# Replacements in a minibinder against S-adenosylmethionine decarboxylase

Target, S-adenosylmethionine decarboxylase: MGVVAIKQIEPAQEVWGIASSIDIYDCDPDKIRDADYIKNFVRDLCDLIDMKRFGETQVVHFGEDEKVAGFSMVQLIETSLISAHFANMTNTTYLDVFSCKPYDPEVVKNFAAGYFGGSTTNINVTYRK

Starting minibinder: NLSPYEEIIEILEQLRRILAKIVRILLKSGVSEEEVRRVMSEAVPLFEVINRLQEIFRRLARQ

Predicted complex (target, then binder):
Amino acid sequence: MGVVAIKQIEPAQEVWGIASSIDIYDCDPDKIRDADYIKNFVRDLCDLIDMKRFGETQVVHFGEDEKVAGFSMVQLIETSLISAHFANMTNTTYLDVFSCKPYDPEVVKNFAAGYFGGSTTNINVTYRK
Amino acid sequence: NLSPYEEIIEILEQLRRILAKIVRILLKSGVSEEEVRRVMSEAVPLFEVINRLQEIFRRLARQ
């Protein structure tokens, strides 16, 4: 048996894609209500995780039911899509990032939480095959 | 012809892409969750500064 210590590296990419569902609580109310700020976030996130955007970032305010009212965002990327809803009543961001190009969900979570000024987060990661 | 403000906006766009690449390189080597948080606490403000500067110059370019 070999006794050579092998330094661990990040796991090889062995799945088809990574889907992260990220909740960010207690966000800055001005930031999540600013459509241009949301568009900047998407551009900066895509540059950070090296994802190429396809088309414009769609940001639309929905307000029929005040309990869930806020901006929704969709951005196609060449390797899948990013979407979010920014809830006005609770100042909560619900972010989804799905890509077949590998990325670090922890990086996305921490970047998004910092960008929107959230105090706590919840994350669920699905490895799709 | 690009105005000086538009030229600065374009340079700031290049700076953003360089910043993103630097951060990606720093994070590739198996950093801990604590290190990721530390890196993001510095990177997010840098992105925000670049974005604020670009908005200022966009407003000036529209005058």

All structures and effects on binding below were predicted by computation, and none was measured.

## 1. L27S

L27S, in the binder's first helix, was predicted to strongly destabilize the complex. Leucine had rested against target V107, which the small, polar serine scarcely reached. Binder R24 and Q54 also changed contacts, so the lost packing may not have been the whole cause. The starting sequence remained the working design.

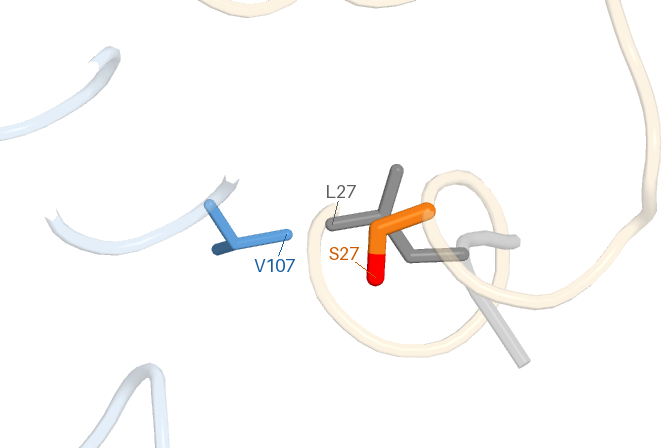
L27S beside target V107, with the old side chain in gray, the new one in orange and the target in blue. Each close-up shows one of several predicted models, with close polar atoms joined by dashes; the text goes by what most predictions agree on, which may be fewer bonds.

## 2. E13Q + L27Q

A large destabilization was predicted for E13Q + L27Q. The pair removed a negative charge near target D47 and made the side chain facing target V107 polar. The mutant could not be placed reliably, leaving its contacts unknown.

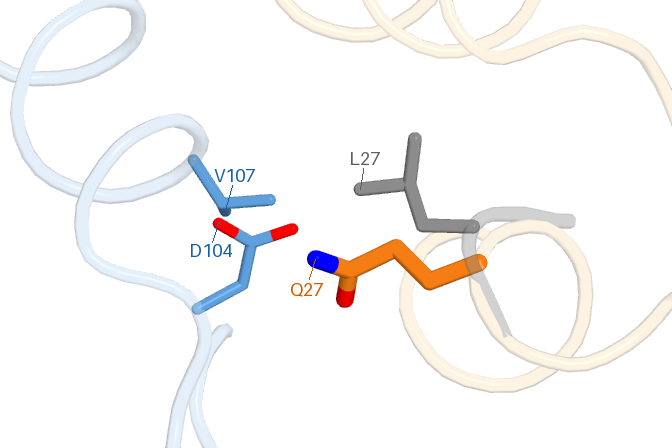
L27Q near target D104 and V107, overlaid on the earlier pose.

## 3. R17Q + R24K + F47Y + E48S

R17Q + R24K + F47Y + E48S was also predicted to destabilize the complex severely. R17 had been peripheral, but R24 had hydrogen-bonded to the target D47 backbone, F47 had lain against target D44 and F111, and E48 had engaged target K31 and Y37. No dependable pose emerged, and no single replacement could be blamed.

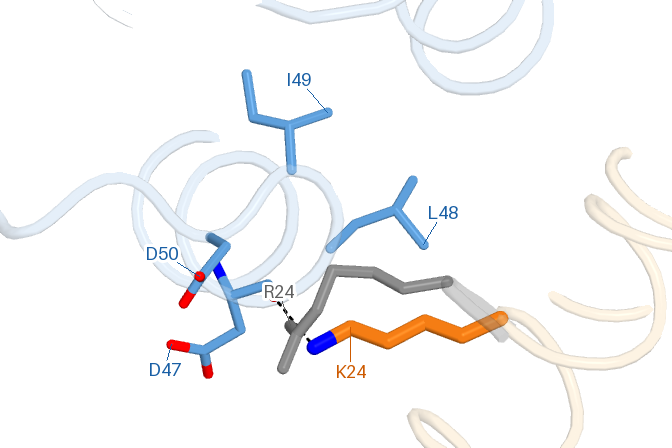
R24K near target D47, L48, I49 and D50.

## 4. Q54R

Q54R, in the second helix, was predicted to stabilize the complex and became the working design. Glutamine had only grazed target R43, and arginine put a like charge near it, which does not explain the gain. The benefit may have come from an accompanying shift in pose, which brought binder R17 against target D47 and binder V23 against target F111.

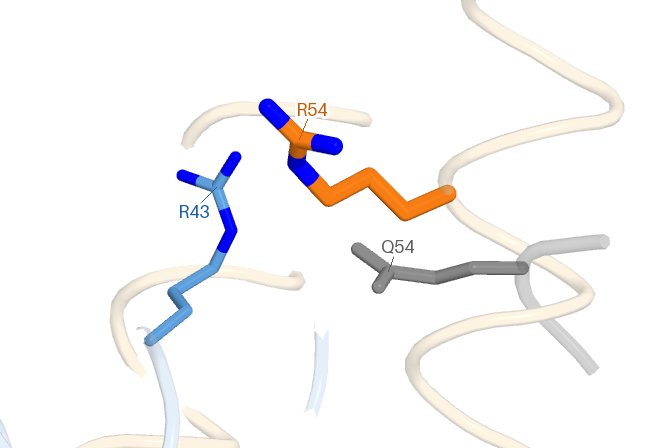
Q54R beside target R43.

## 5. L27A

L27A left the predicted stability essentially unchanged and was not kept. Leucine had covered target V107, N110 and F111, whereas alanine only brushed V107. The pose shifted, and new contacts from binder R24 and R37 may have compensated.

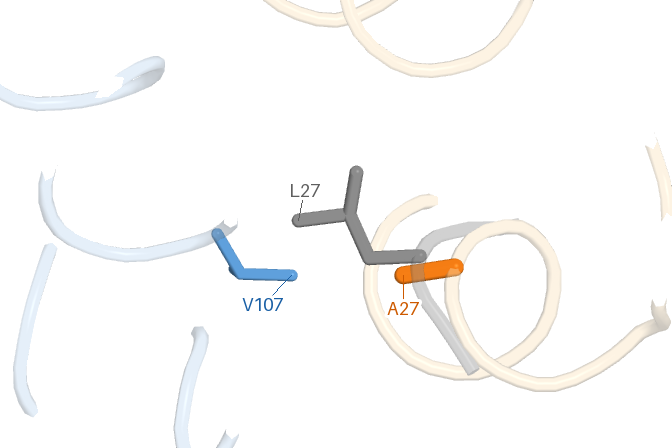
L27A near target V107, with the old binder overlaid on the new pose.

## 6. A20G + F47V

With A20G + F47V, the complex was predicted to be far less stable, and its arrangement was uncertain. A20 had sat against target D47, and F47 against target D44 and F111. Both replacements shrank a contacting side chain and lowered helix propensity, so either could have been responsible.

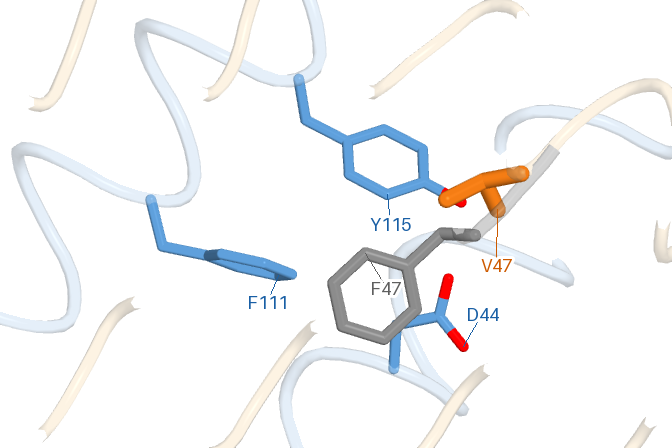
F47V near target D44, F111 and Y115.

## 7. V36G + M40S + V44Y + E48V

V36G + M40S + V44Y + E48V was predicted to destabilize the complex. In a shifted pose, Y44 gained packing on target F111, G114 and Y115, and V48 lay against target Y37 and Y115. However, position 36 lost target N110, position 40 lost its packing on target F111 and G114, and position 48 no longer hydrogen-bonded to target Y37. These losses apparently outweighed the gains.

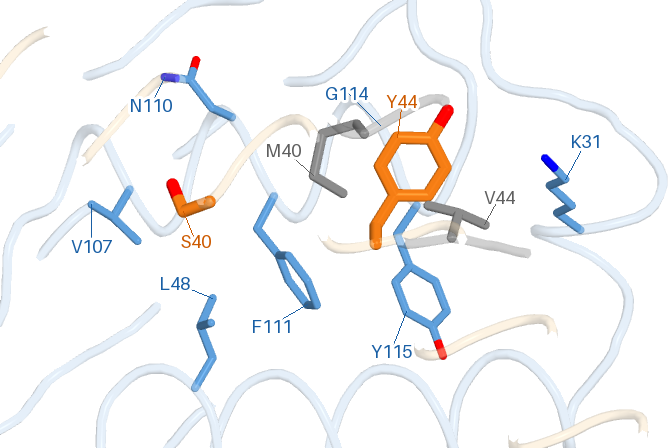
V44Y and M40S near target V107, N110, F111, G114 and Y115.

## 8. R16F + R24P

The prediction for R16F + R24P was a sharp destabilization. R16 had formed salt bridges with target D44 and D47, and R24 had hydrogen-bonded to the target L48 backbone. Neither new residue could do the same, and proline tends to break helices. The binder moved elsewhere, with F16 on target L81 and D96 and P24 on target W16 and C100.

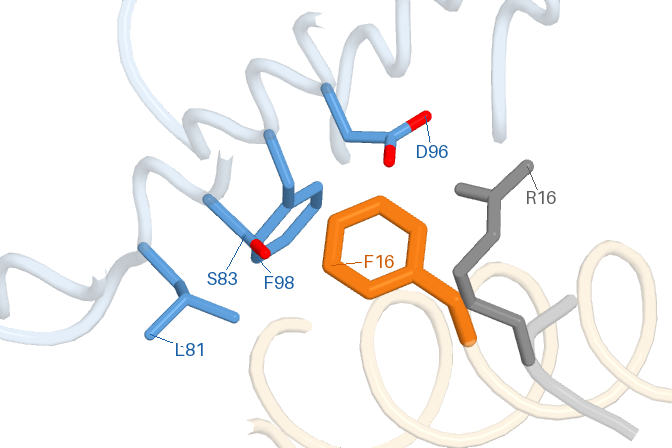
R16F near target L81, S83, D96 and F98, with the old binder overlaid on the new pose.

## 9. R24Q + E48S

R24Q + E48S was predicted to destabilize the complex substantially. Glutamine kept the hydrogen bond to the target L48 backbone but lost the packing on that residue. Serine, probably too short to reach target Y37, gave up both the hydrogen bond and the packing that E48 had made there.

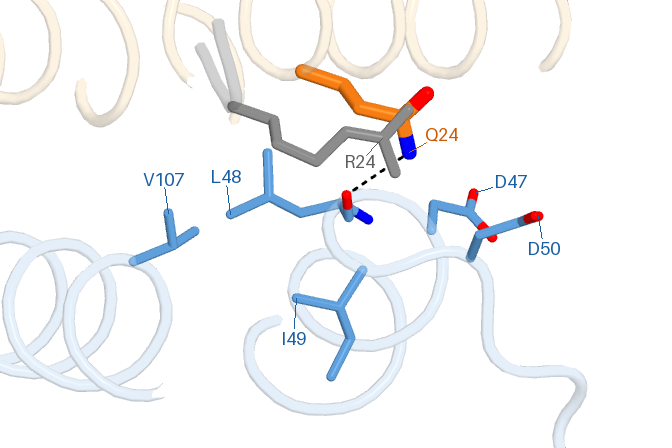
R24Q near target D47, L48, I49 and D50.

## 10. M40I + F47K + E48W + R54W

Predicted stability fell steeply with M40I + F47K + E48W + R54W, and no credible pose was obtained. M40 and F47 had both contacted target F111, E48 had bonded to target Y37, and R54 had lain near target R43. A lysine facing the F111 ring and a bulky tryptophan replacing a polar contact were plausible, unseparated causes.

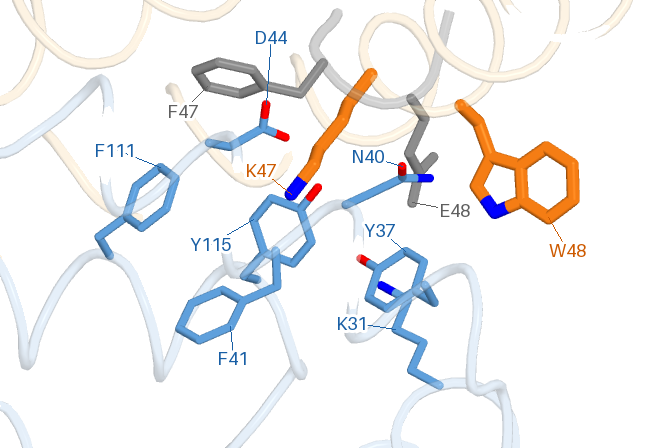
F47K and E48W near target K31, Y37, D44 and F111, overlaid on the earlier pose.

## 11. L27S

L27S, now in the design carrying R54, was predicted to have little effect on stability and was not adopted. Like alanine, serine surrendered the packing on target V107, N110 and F111, while the pose shifted and binder R24 reached target D47 and D50. The contrast with mutant 1 suggested that the need for leucine depended on the rest of the design.

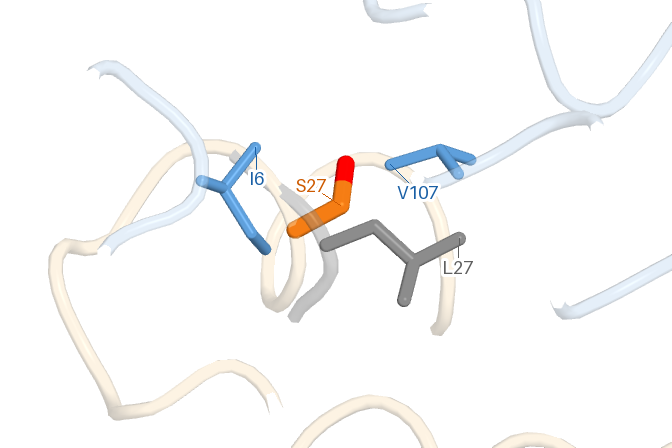
L27S near target I6 and V107, with the old binder overlaid on the new pose.

## 12. L2Q + V23I + L27E + V44R

L2Q + V23I + L27E + V44R was predicted to destabilize the complex greatly, leaving the binder's position unresolved. L2 had no lasting contact, and V44 only light ones. V23 and L27 had rested on a largely nonpolar patch including target L48, V107 and F111, which may have tolerated an added charge or extra bulk poorly.

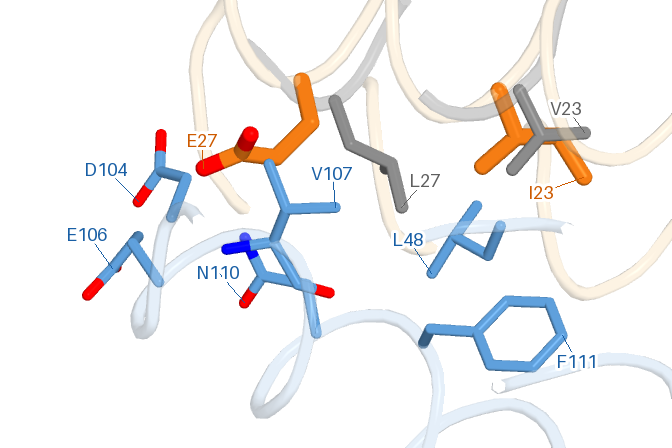
L27E and V23I near target L48, E106, V107 and F111, overlaid on the earlier pose.

## 13. E13Y + R37H

A pronounced destabilization was predicted for E13Y + R37H. Tyrosine exchanged a salt bridge with target R43 for a hydrogen bond to target D50. Histidine reached target N110 and A113, where arginine had made no lasting contact. The pose shifted and binder A20 left target D47, so the new contacts may have come at the expense of a better fit.

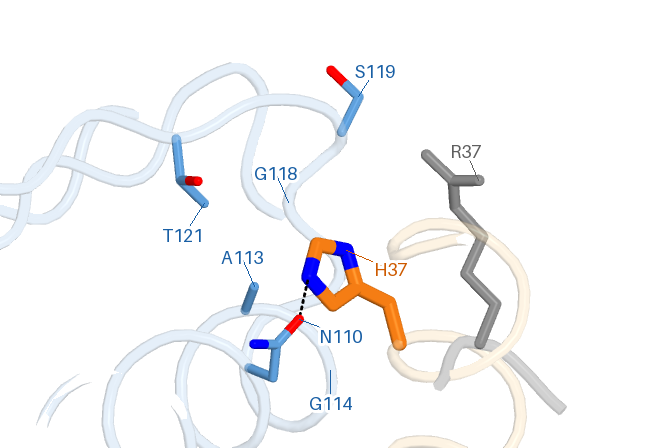
R37H near target N110, A113 and G114.

## 14. K28R + E48F

K28R + E48F was predicted to destabilize the complex markedly and gave no trustworthy pose. K28 had only skimmed target D104 and V107, and arginine preserved its charge. The likelier cause was phenylalanine, which could not reproduce the hydrogen bond from E48 to target Y37, although it was not tested alone.

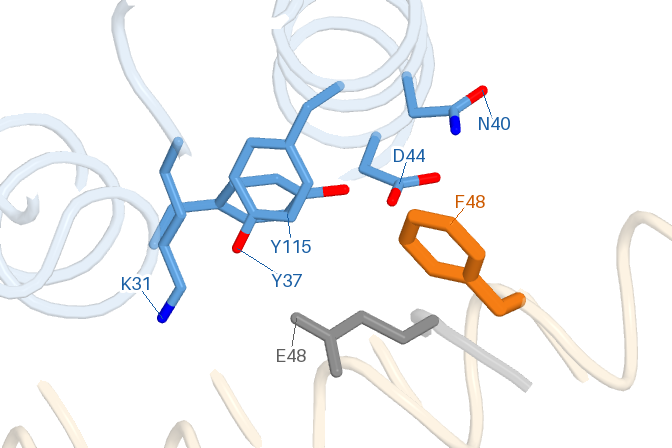
E48F near target K31, Y37, N40 and Y115.

## 15. R37A + V39L

R37A + V39L was predicted to stabilize the complex and was carried forward. Neither position contacted the target consistently, before or after. Elsewhere, binder R24 returned to the target D47 backbone and D50, and binder V36 met target V107, while other contacts were lost. The gain was presumably indirect, perhaps through the high helix propensity of alanine and leucine.

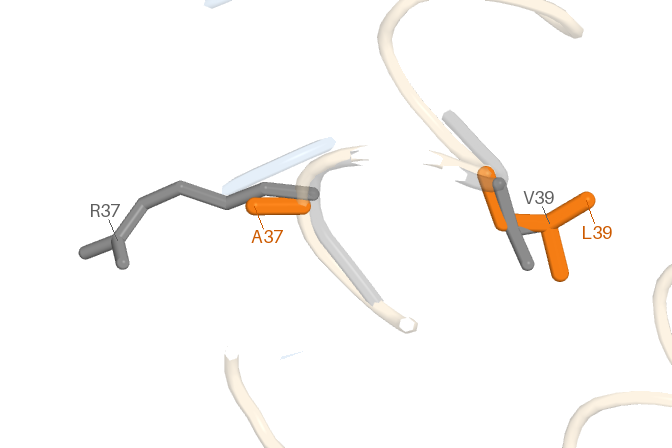
R37A and V39L, with the old binder overlaid on the new pose and no target residue close enough to draw.

## 16. I18A + S41A

Further stabilization was predicted for I18A + S41A, which joined the working design. Neither site engaged the target, and the contacts did not explain the result. One additional alanine in each helix may have favored the helical fold.

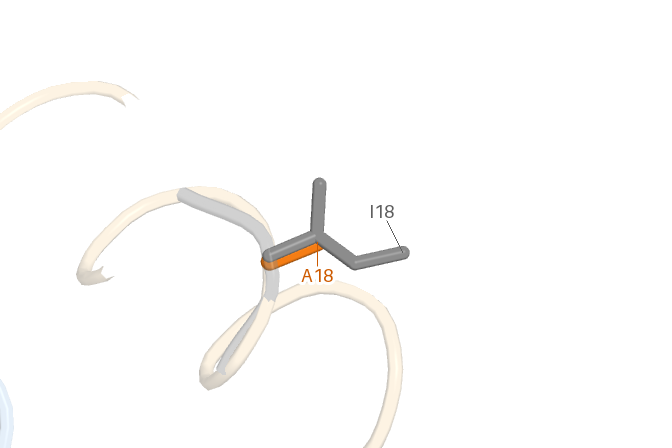
I18A, with no target residue close enough to draw.

## 17. R24K + A37G

R24K + A37G was predicted to destabilize the complex. Lysine stayed against target L48 and formed a salt bridge with target D50, but lacked arginine's hydrogen bond to the target D47 backbone. Glycine lost a marginal contact with target N110 and may have loosened the second helix, where binder V36 also left target V107.

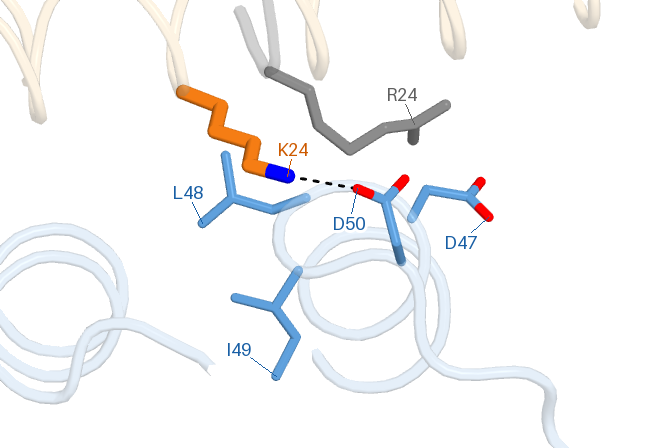
R24K near target D47, L48, I49 and D50.

## 18. V31I + V36S + M40L + V44I

V31I + V36S + M40L + V44I was predicted to stabilize the complex and became the working design. Position 31, in a loop, stayed clear of the target, and S36 gave up valine's packing on target V107 and N110. L40 kept methionine's contacts with target N110 and F111 and added L48 and V107, while I44 remained on target F111, G114 and Y115. Better coverage of this nonpolar patch was a plausible explanation, although no replacement was isolated.

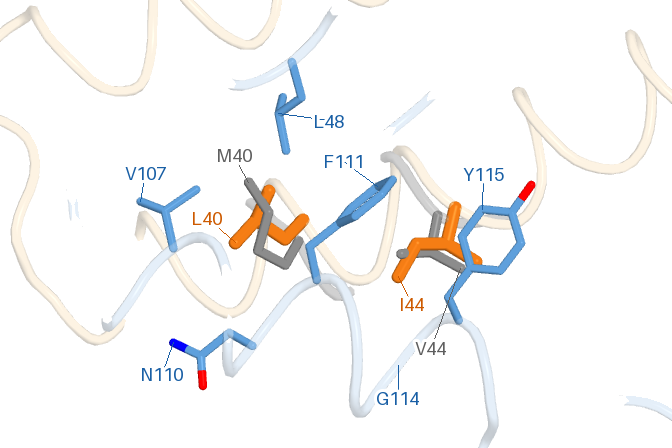
M40L and V44I near target L48, V107, N110, F111, G114 and Y115.

## 19. R24H + R54Y

For R24H + R54Y, the complex was predicted to be much less stable. Histidine traded arginine's contacts with target D47 and D50 for a hydrogen bond to the target L48 backbone and packing on target I49. Tyrosine removed the like charge near target R43 but hardly reached that residue. The cost could not be divided between them.

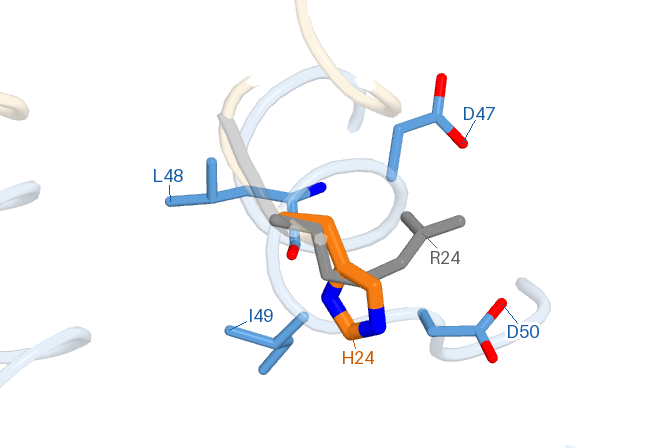
R24H near target D47, L48, I49 and D50.

## Final design

Mutant 18 was the best overall, carrying I18A + V31I + V36S + R37A + V39L + M40L + S41A + V44I + Q54R. It was predicted to form a far more stable complex than the starting design, with a confidently modelled interface.

Final sequence: NLSPYEEIIEILEQLRRALAKIVRILLKSGISEEESARLLAEAIPLFEVINRLREIFRRLARQ

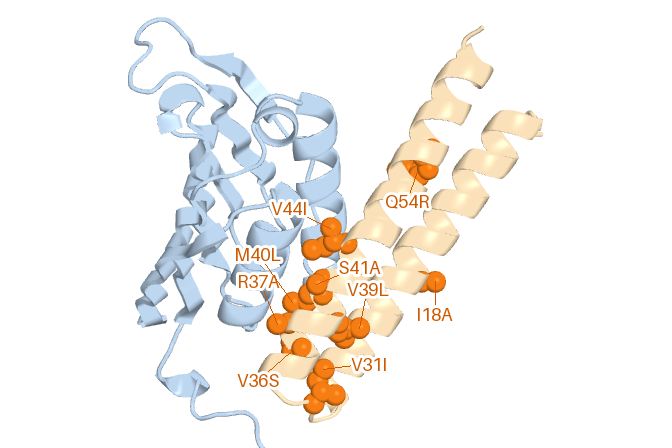
The final complex, with the target in pale blue, the binder in pale orange and side chains differing from the start as orange spheres.

## What the predictions favored

The predictions favored nonpolar coverage of target L48, V107, F111, G114 and Y115, supplied by binder V23, L27, L40, I44 and F47. Every mutant replacing F47 lost a reliable pose, whereas position 27 tolerated small residues once R54 was present.

Around this patch, they favored arginine at binder position 16 for target D44 and D47, and at 24 for the target D47 backbone and D50. Binder E48 paired with target K31 and Y37, and binder N51 hydrogen-bonded to target D44 and Y115. Every mutant changing R16, R24 or E48 fared worse, though always with other replacements present. Arginine was preferred over glutamine at 54 despite nearby target R43.

Away from the interface, helix-forming alanine and leucine accompanied predicted gains. The predictions argued against glycine or proline within the helices, new charges facing the nonpolar patch, and exchanging the flanking charged residues for aromatic ones.